# Mutating a minibinder against a DUF6036 protein

The binder covers a mostly loop-built surface of a bacterial DUF6036 domain-containing protein, where hydrophobic side chains lie among charged ones.

Target sequence: MSVFEPIFQILNTAGVRYVVVGGLATVLHGYARLTADVDLAVDLAPEEAIKMIRTLVANGFRPQVPVPPEAFADPEVREVWLRDKHMLAFSLVDQVNPMRVVDLLLKPDVSFDDLLARSEEVALNNTTVRIASVEDLIVLKRHAGRPQDLADIEQLEAIRRRKGSL

Starting binder, 72 residues: SMREFLKILRNMDEEEFMRELKDFLKKMLERLEKIDSPEAKEEAKIIREALDGKMSEEIKEKVLKIIKKHFL

A model of the two together, with the target as the first chain:
Amino acid sequence: MSVFEPIFQILNTAGVRYVVVGGLATVLHGYARLTADVDLAVDLAPEEAIKMIRTLVANGFRPQVPVPPEAFADPEVREVWLRDKHMLAFSLVDQVNPMRVVDLLLKPDVSFDDLLARSEEVALNNTTVRIASVEDLIVLKRHAGRPQDLADIEQLEAIRRRKGSL
Amino acid sequence: SMREFLKILRNMDEEEFMRELKDFLKKMLERLEKIDSPEAKEEAKIIREALDGKMSEEIKEKVLKIIKKHFL
Repeated sequence: MSVFEPIFQILNTAGVRYVVVGGLATVLHGYARLTADVDLAVDLAPEEAIKMIRTLVANGFRPQVPVPPEAFADPEVREVWLRDKHMLAFSLVDQVNPMRVVDLLLKPDVSFDDLLARSEEVALNNTTVRIASVEDLIVLKRHAGRPQDLADIEQLEAIRRRKGSL
Repeated sequence: SMREFLKILRNMDEEEFMRELKDFLKKMLERLEKIDSPEAKEEAKIIREALDGKMSEEIKEKVLKIIKKHFL
């Protein structure tokens, strides 16, 4: 996952709190799948949300939608985005390499504190990455309920069985 | 890795795999079209041809190289 490792080096160096979810988390648990995005659960406390945003902006990321990046840190703005625009994630695109996209979840179905408490740390070549547990990934994907999420749940359940076997 | 990618191909229903690949290629195309370089334009052309439904063995190999370059 060399294309994504620099993102985690940036976040870890800045001391930003996050938990990786979605397809990349599934891959890091040991099941290969095509995944294009880095999906993050973030601490939505205003001070932590603004730290995430400022870290990404300082490293060349800009919102995919034409809004000020700091708007993500405002809970009233996030609620408007969820309610009125049906937005589930706030996407930021690397301006130097637009193939790199980070998605920040607006309202994960599992609280950030619970995701973090059950999270795992996985070593990459030059840094670590914090990923959601298999159990929490299943919960998040079951709530989303799309056809691709159901296929992912089958893979996650297989991973869980192997970890629980013998 | 390439080995892990091939495992998915073998274990996934062909229709489901093609649907997921198509969605992935659409995302990749949208991003490539934002890059102003000759290489990105050529890659976008290849991805468009793959999405048009005529994926010869040559096009499949080119698509895999593009995926490997950017995501693997």

This surface includes the target's Y31 to D37 loop, a loop bearing P98 and M99, and its N-terminus. Every structure and every shift in binding here comes from computation, not measurement. Each mutant is compared with the parent sequence, the best design so far, which is kept unless a replacement is named.

## Mutant 1

Problem: What do F5L, R31I and F71G do together?

Solution: Computed binding goes down sharply. In the parent sequence, F5 touches target L34, F71 touches target A36 and M99, and R31 forms a salt bridge with target D37. Isoleucine cannot keep that bridge and glycine has no side chain, but the mutant cannot be placed reliably, and no mutation can be singled out.

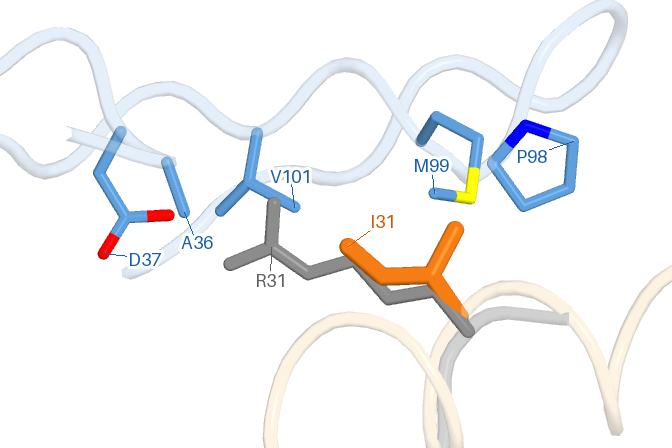
R31I overlaid on the parent's pose, with the old side chain gray, the new one orange, and target residues including A36, D37 and M99 blue. Throughout, dashed lines are the polar contacts of just the one model drawn; the text counts only contacts that most of the models share.

## Mutant 2

Problem: Does I8L, in helix 1, change binding?

Solution: Computed binding holds steady. Both isomers rest against target A32, which suggests that branching matters little here.

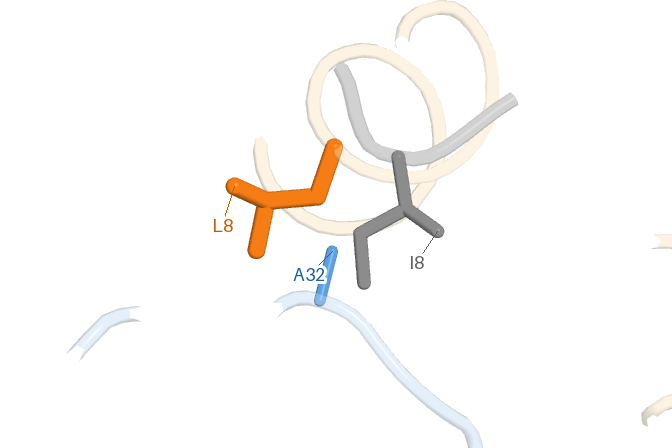
I8L beside target A32, with the parent overlaid on the new pose.

## Mutant 3

Problem: What follows from E4D, also in helix 1?

Solution: Computed binding stays about level. The charge is preserved, and neither side chain touches the target consistently.

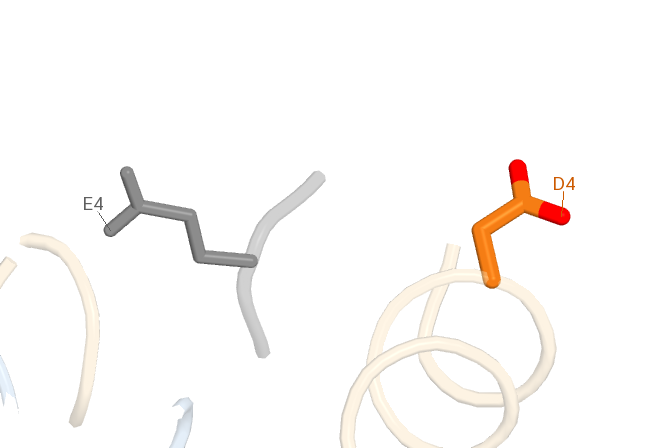
E4D, with no target residue near enough to draw.

## Mutant 4

Problem: How does F71L, in helix 4, fare?

Solution: Computed binding goes down, and the pose becomes uncertain. Leucine is still hydrophobic, but probably covers target A36 and M99 less well than the broad ring.

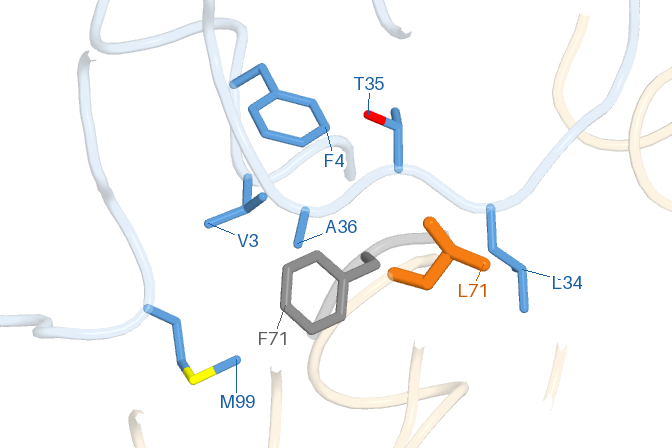
F71L near target V3, F4, A36 and M99.

## Mutant 5

Problem: What happens with F5K, E20W and R31K?

Solution: Computed binding goes down, with no dependable pose. F5K puts a charge where the binder meets target L34, and E20W removes the acid paired with target R33. Lysine may also fail to reproduce R31's hydrogen bonds to the backbone of target A36 and M99. Any of these could contribute.

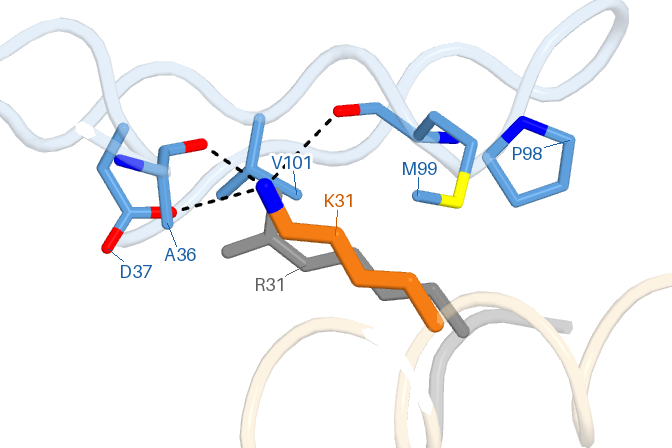
R31K near target A36, D37 and M99.

## Mutant 6

Problem: What does L32W do in helix 2?

Solution: Computed binding is essentially unchanged. Tryptophan lies against target M99, as leucine does. Binder M2 and I67 gain contact with target L34, while I8 leaves target A32 and E20 loses its salt bridge, so gains and losses may cancel.

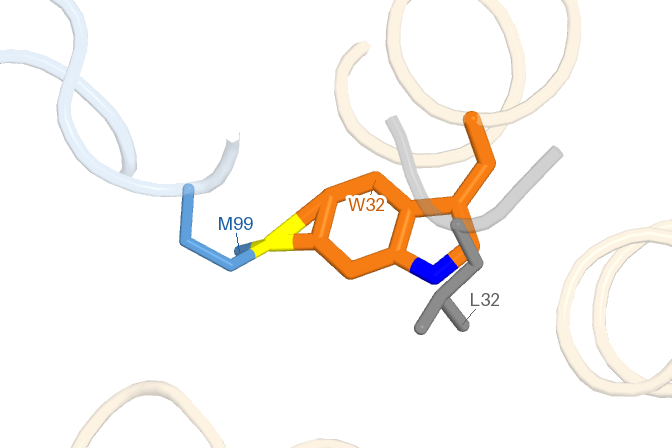
L32W beside target M99.

## Mutant 7

Problem: How does binding respond to F24R, in helix 2?

Solution: Computed binding goes down steeply. The parent's ring lies across target L34, T35 and A36. The mutant's placement is unclear, but burying a charge against this uncharged stretch is probably costly.

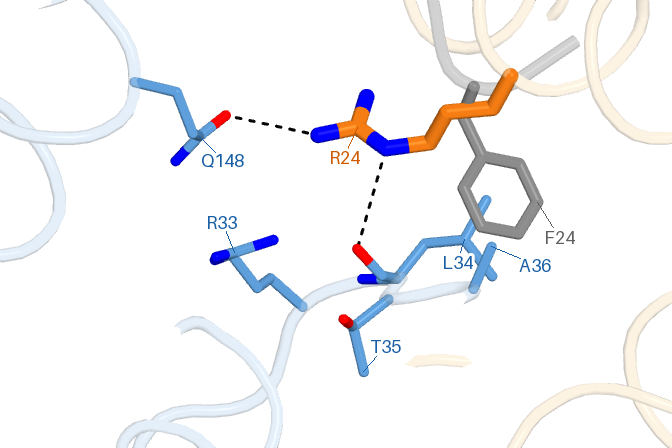
F24R near target L34, T35 and A36.

## Mutant 8

Problem: What comes of E16M, E20L and K27F, all in helix 2?

Solution: Computed binding goes down, leaving the pose unresolved. E16 only grazes target A151, whereas E20 and K27 form salt bridges with target R33 and D37. Hydrophobic replacements cannot pair with those charges, which may explain the combined loss.

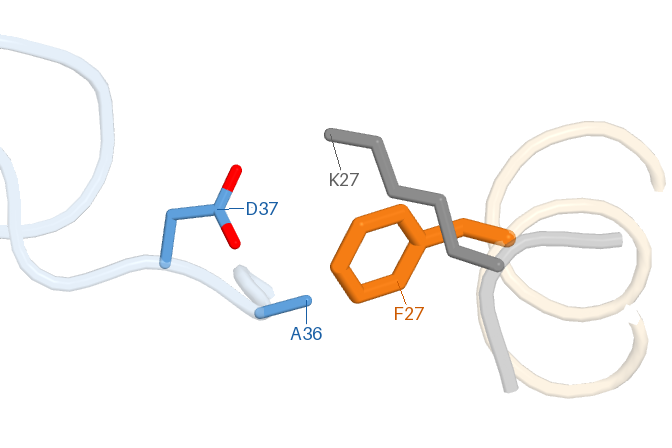
K27F near target A36 and D37.

## Mutant 9

Problem: How do E20Q, F24Y and I35H fare?

Solution: Together they send computed binding down, and no reliable pose emerges. E20Q neutralizes the partner of target R33, while the others add polar groups where F24 meets target L34 and the binder's loop residue I35 meets target P98. Their effects cannot be separated.

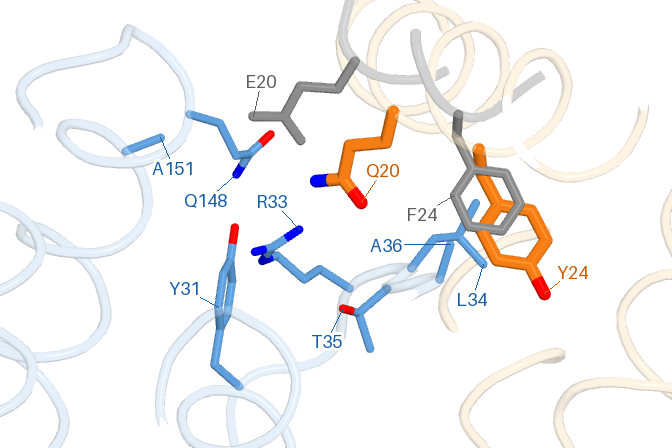
F24Y and E20Q near target R33, L34, T35 and A36.

## Mutant 10

Problem: What is the effect of F24M, R31D and H70Y?

Solution: Computed binding goes far down, without a trustworthy pose. Aspartate at position 31 may repel target D37. However, F24's ring also disappears and H70, which touches target M99, is enlarged, so the cause remains open.

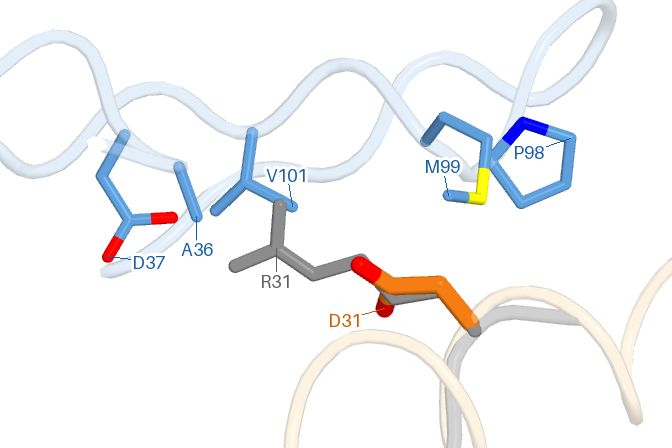
R31D overlaid on the parent's pose, near target A36, D37 and M99.

## Mutant 11

Problem: What does H70R do in helix 4?

Solution: Computed binding goes up, and this mutant becomes the parent sequence. Arginine keeps histidine's contact with target M99. Binder L21, R31 and F71 gain packing against target L34, A36 and V3 respectively, while M28 draws back from target M99. The benefit may come from this broader resettling.

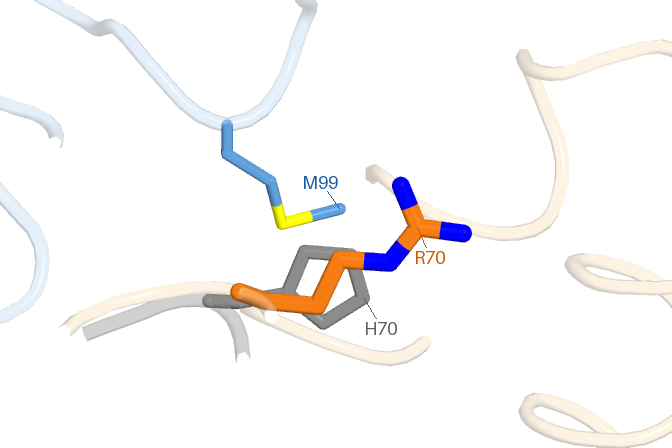
H70R beside target M99.

## Mutant 12

Problem: How does R31W, in helix 2, fare?

Solution: Computed binding goes down sharply, and the pose is uncertain. R31 pairs with target D37, donates hydrogen bonds to the target backbone at A36 and M99, and lies against target P98 and V101. Tryptophan offers bulk, but presumably cannot replace that charged network.

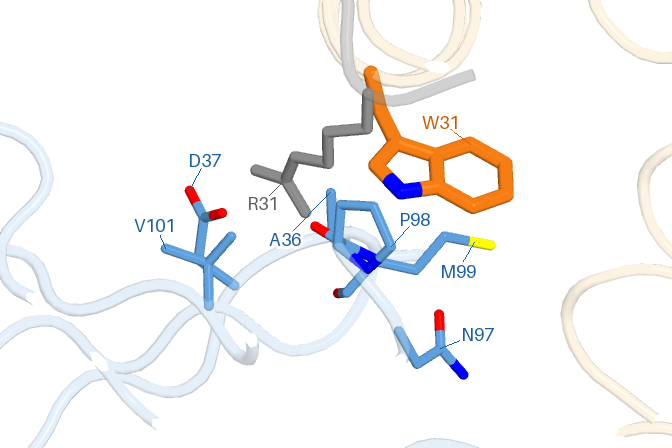
R31W near target A36, D37, P98, M99 and V101.

## Mutant 13

Problem: What results from I8D, F24W and F71W?

Solution: Computed binding goes down. W71 keeps target V3, F4 and M99 and adds T35 and A36. However, D8 lets go of target A32, W24 loses target A36, and E20 separates from target R33. The larger rings seem to be accommodated, though the combination is unfavorable.

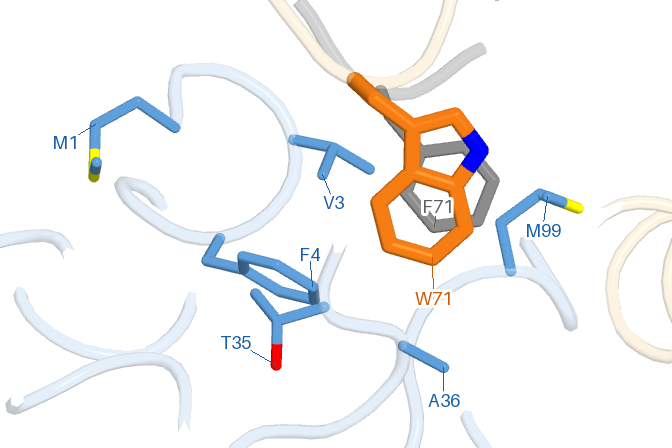
F71W among target V3, F4, T35, A36 and M99.

## Mutant 14

Problem: What happens with R70K?

Solution: Computed binding goes a long way down, and the binder cannot be placed with confidence. Positive charge alone apparently does not account for arginine's benefit beside target M99. The contacts do not explain so large a loss.

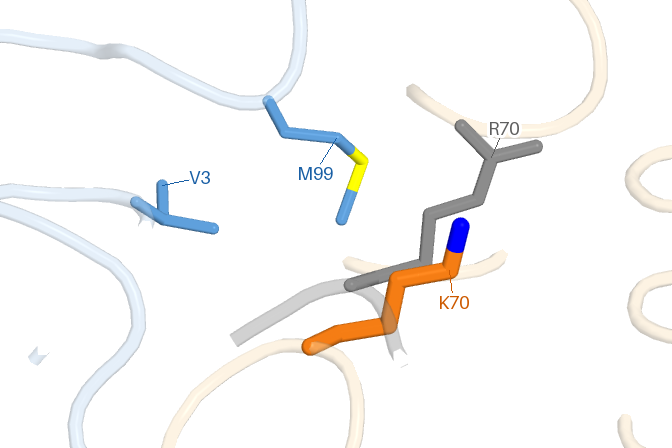
R70K near target V3 and M99.

## Mutant 15

Problem: What do L9Y, M28I and R70I do together?

Solution: Computed binding stays about the same. Y9 keeps leucine's contact with target L34, adds a hydrogen bond to its backbone and reaches target R33. I28 and I70 both meet target M99, while E20 loses its salt bridge. Arginine at position 70 is therefore replaceable, at least in this company.

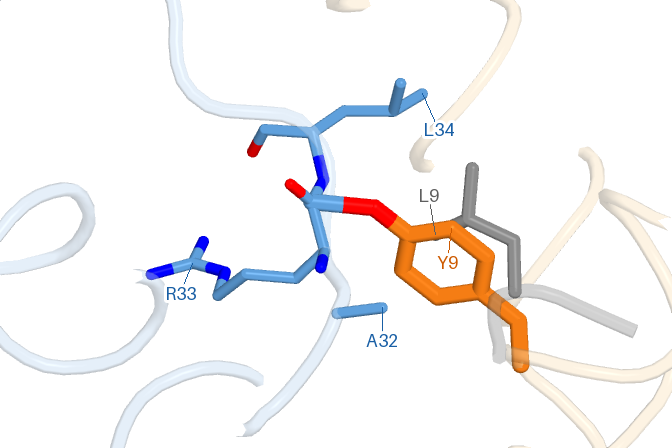
L9Y beside target A32, R33 and L34.

## Mutant 16

Problem: How does binding respond to F71V?

Solution: Computed binding goes down heavily, with no reliable pose. Valine is probably too short to span target V3, F4 and M99 as the ring does, consistent with the loss from leucine here.

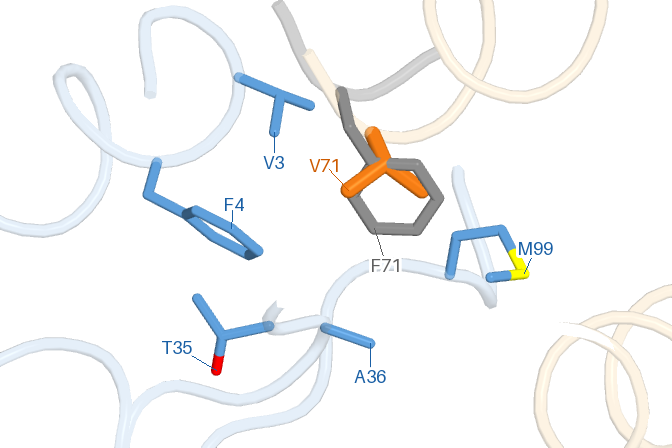
F71V near target V3, F4 and M99.

## Mutant 17

Problem: What does F5M do in helix 1?

Solution: Computed binding goes up strongly, making this the parent sequence. Like phenylalanine, methionine touches target A32, R33 and L34. Binder S1 gains a backbone hydrogen bond with target Y31, and M2 settles against target L34 and T35, although I8 and E20 lose contacts. A slimmer, flexible side chain may let the start of the helix sit closer.

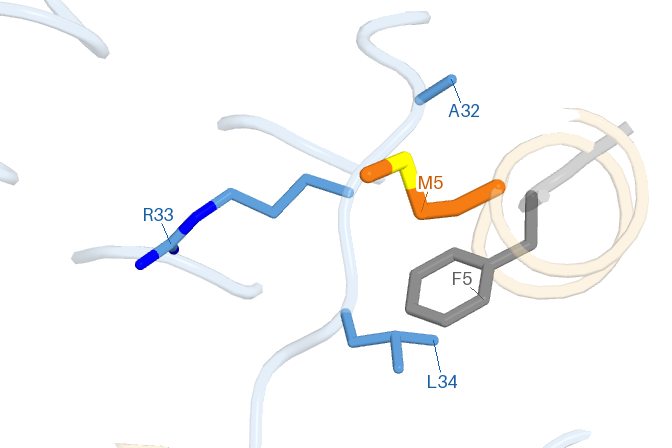
F5M beside target A32, R33 and L34.

## Mutant 18

Problem: What follows from M5A, L21T and K26E?

Solution: Computed binding goes up, and all three mutations enter the parent sequence. A5 retains target R33 and L34 but loses A32, and the binder's S1 hydrogen bond disappears. In helix 2, position 21 still only brushes target L34, and position 26 still has no lasting contact. These contacts do not explain the gain, and no mutation can be credited alone.

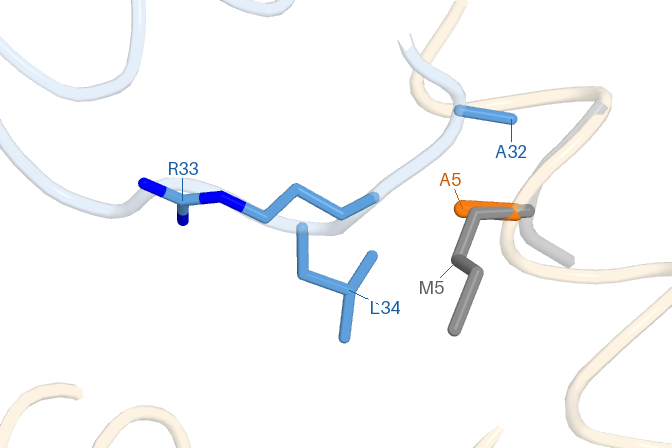
M5A near target A32, R33 and L34.

## Mutant 19

Problem: How does M2Q, in helix 1, fare?

Solution: Computed binding goes down. Glutamine still touches target L34, but trades packing against target T35 for a hydrogen bond to its backbone. That bond probably fails to repay the lost hydrophobic contact and the cost of taking an amide out of water.

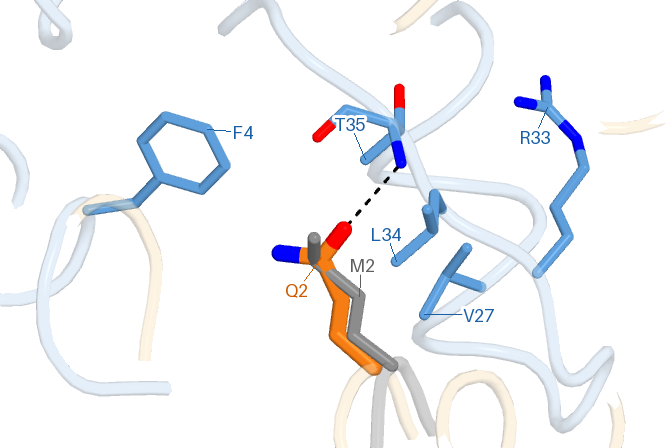
M2Q beside target L34 and T35.

## What this target wants from a binder

The best design is mutant 18, whose computed binding is far above the starting binder's. It carries F5A (by way of F5M), L21T, K26E and H70R.

Final sequence: SMREALKILRNMDEEEFMRETKDFLEKMLERLEKIDSPEAKEEAKIIREALDGKMSEEIKEKVLKIIKKRFL

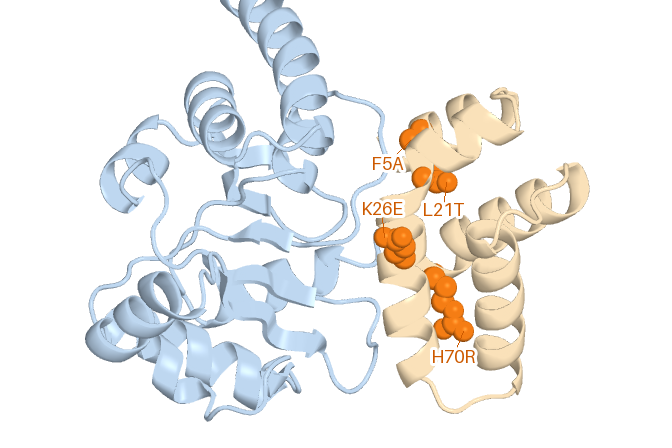
The final complex, with the target pale blue, the binder pale orange, and side chains that differ from the start as orange spheres.

The predictions favor hydrophobic cover over target L34 and M99, together with positive charge facing target D37. Binder R31 supplies a salt bridge, backbone hydrogen bonds and packing at once, and K27 pairs with the same aspartate. Phenylalanine is preferred at binder position 24, across target L34 to A36, and at position 71, between the target's N-terminus and M99.

Around these, the predictions favor methionine at binder position 2 and something slimmer than phenylalanine at position 5: methionine, or alanine in the final combination. Binder L9 and I67 add cover on target L34, L32 on target M99, and I35 on target P98. Arginine is the best-supported choice at position 70, although isoleucine is tolerated alongside other mutations. The binder's E20 salt bridge appears dispensable.

The models argue against a positive charge at position 24, smaller aliphatic residues at 71, glutamine at 2, lysine at 70, and giving up arginine at 31.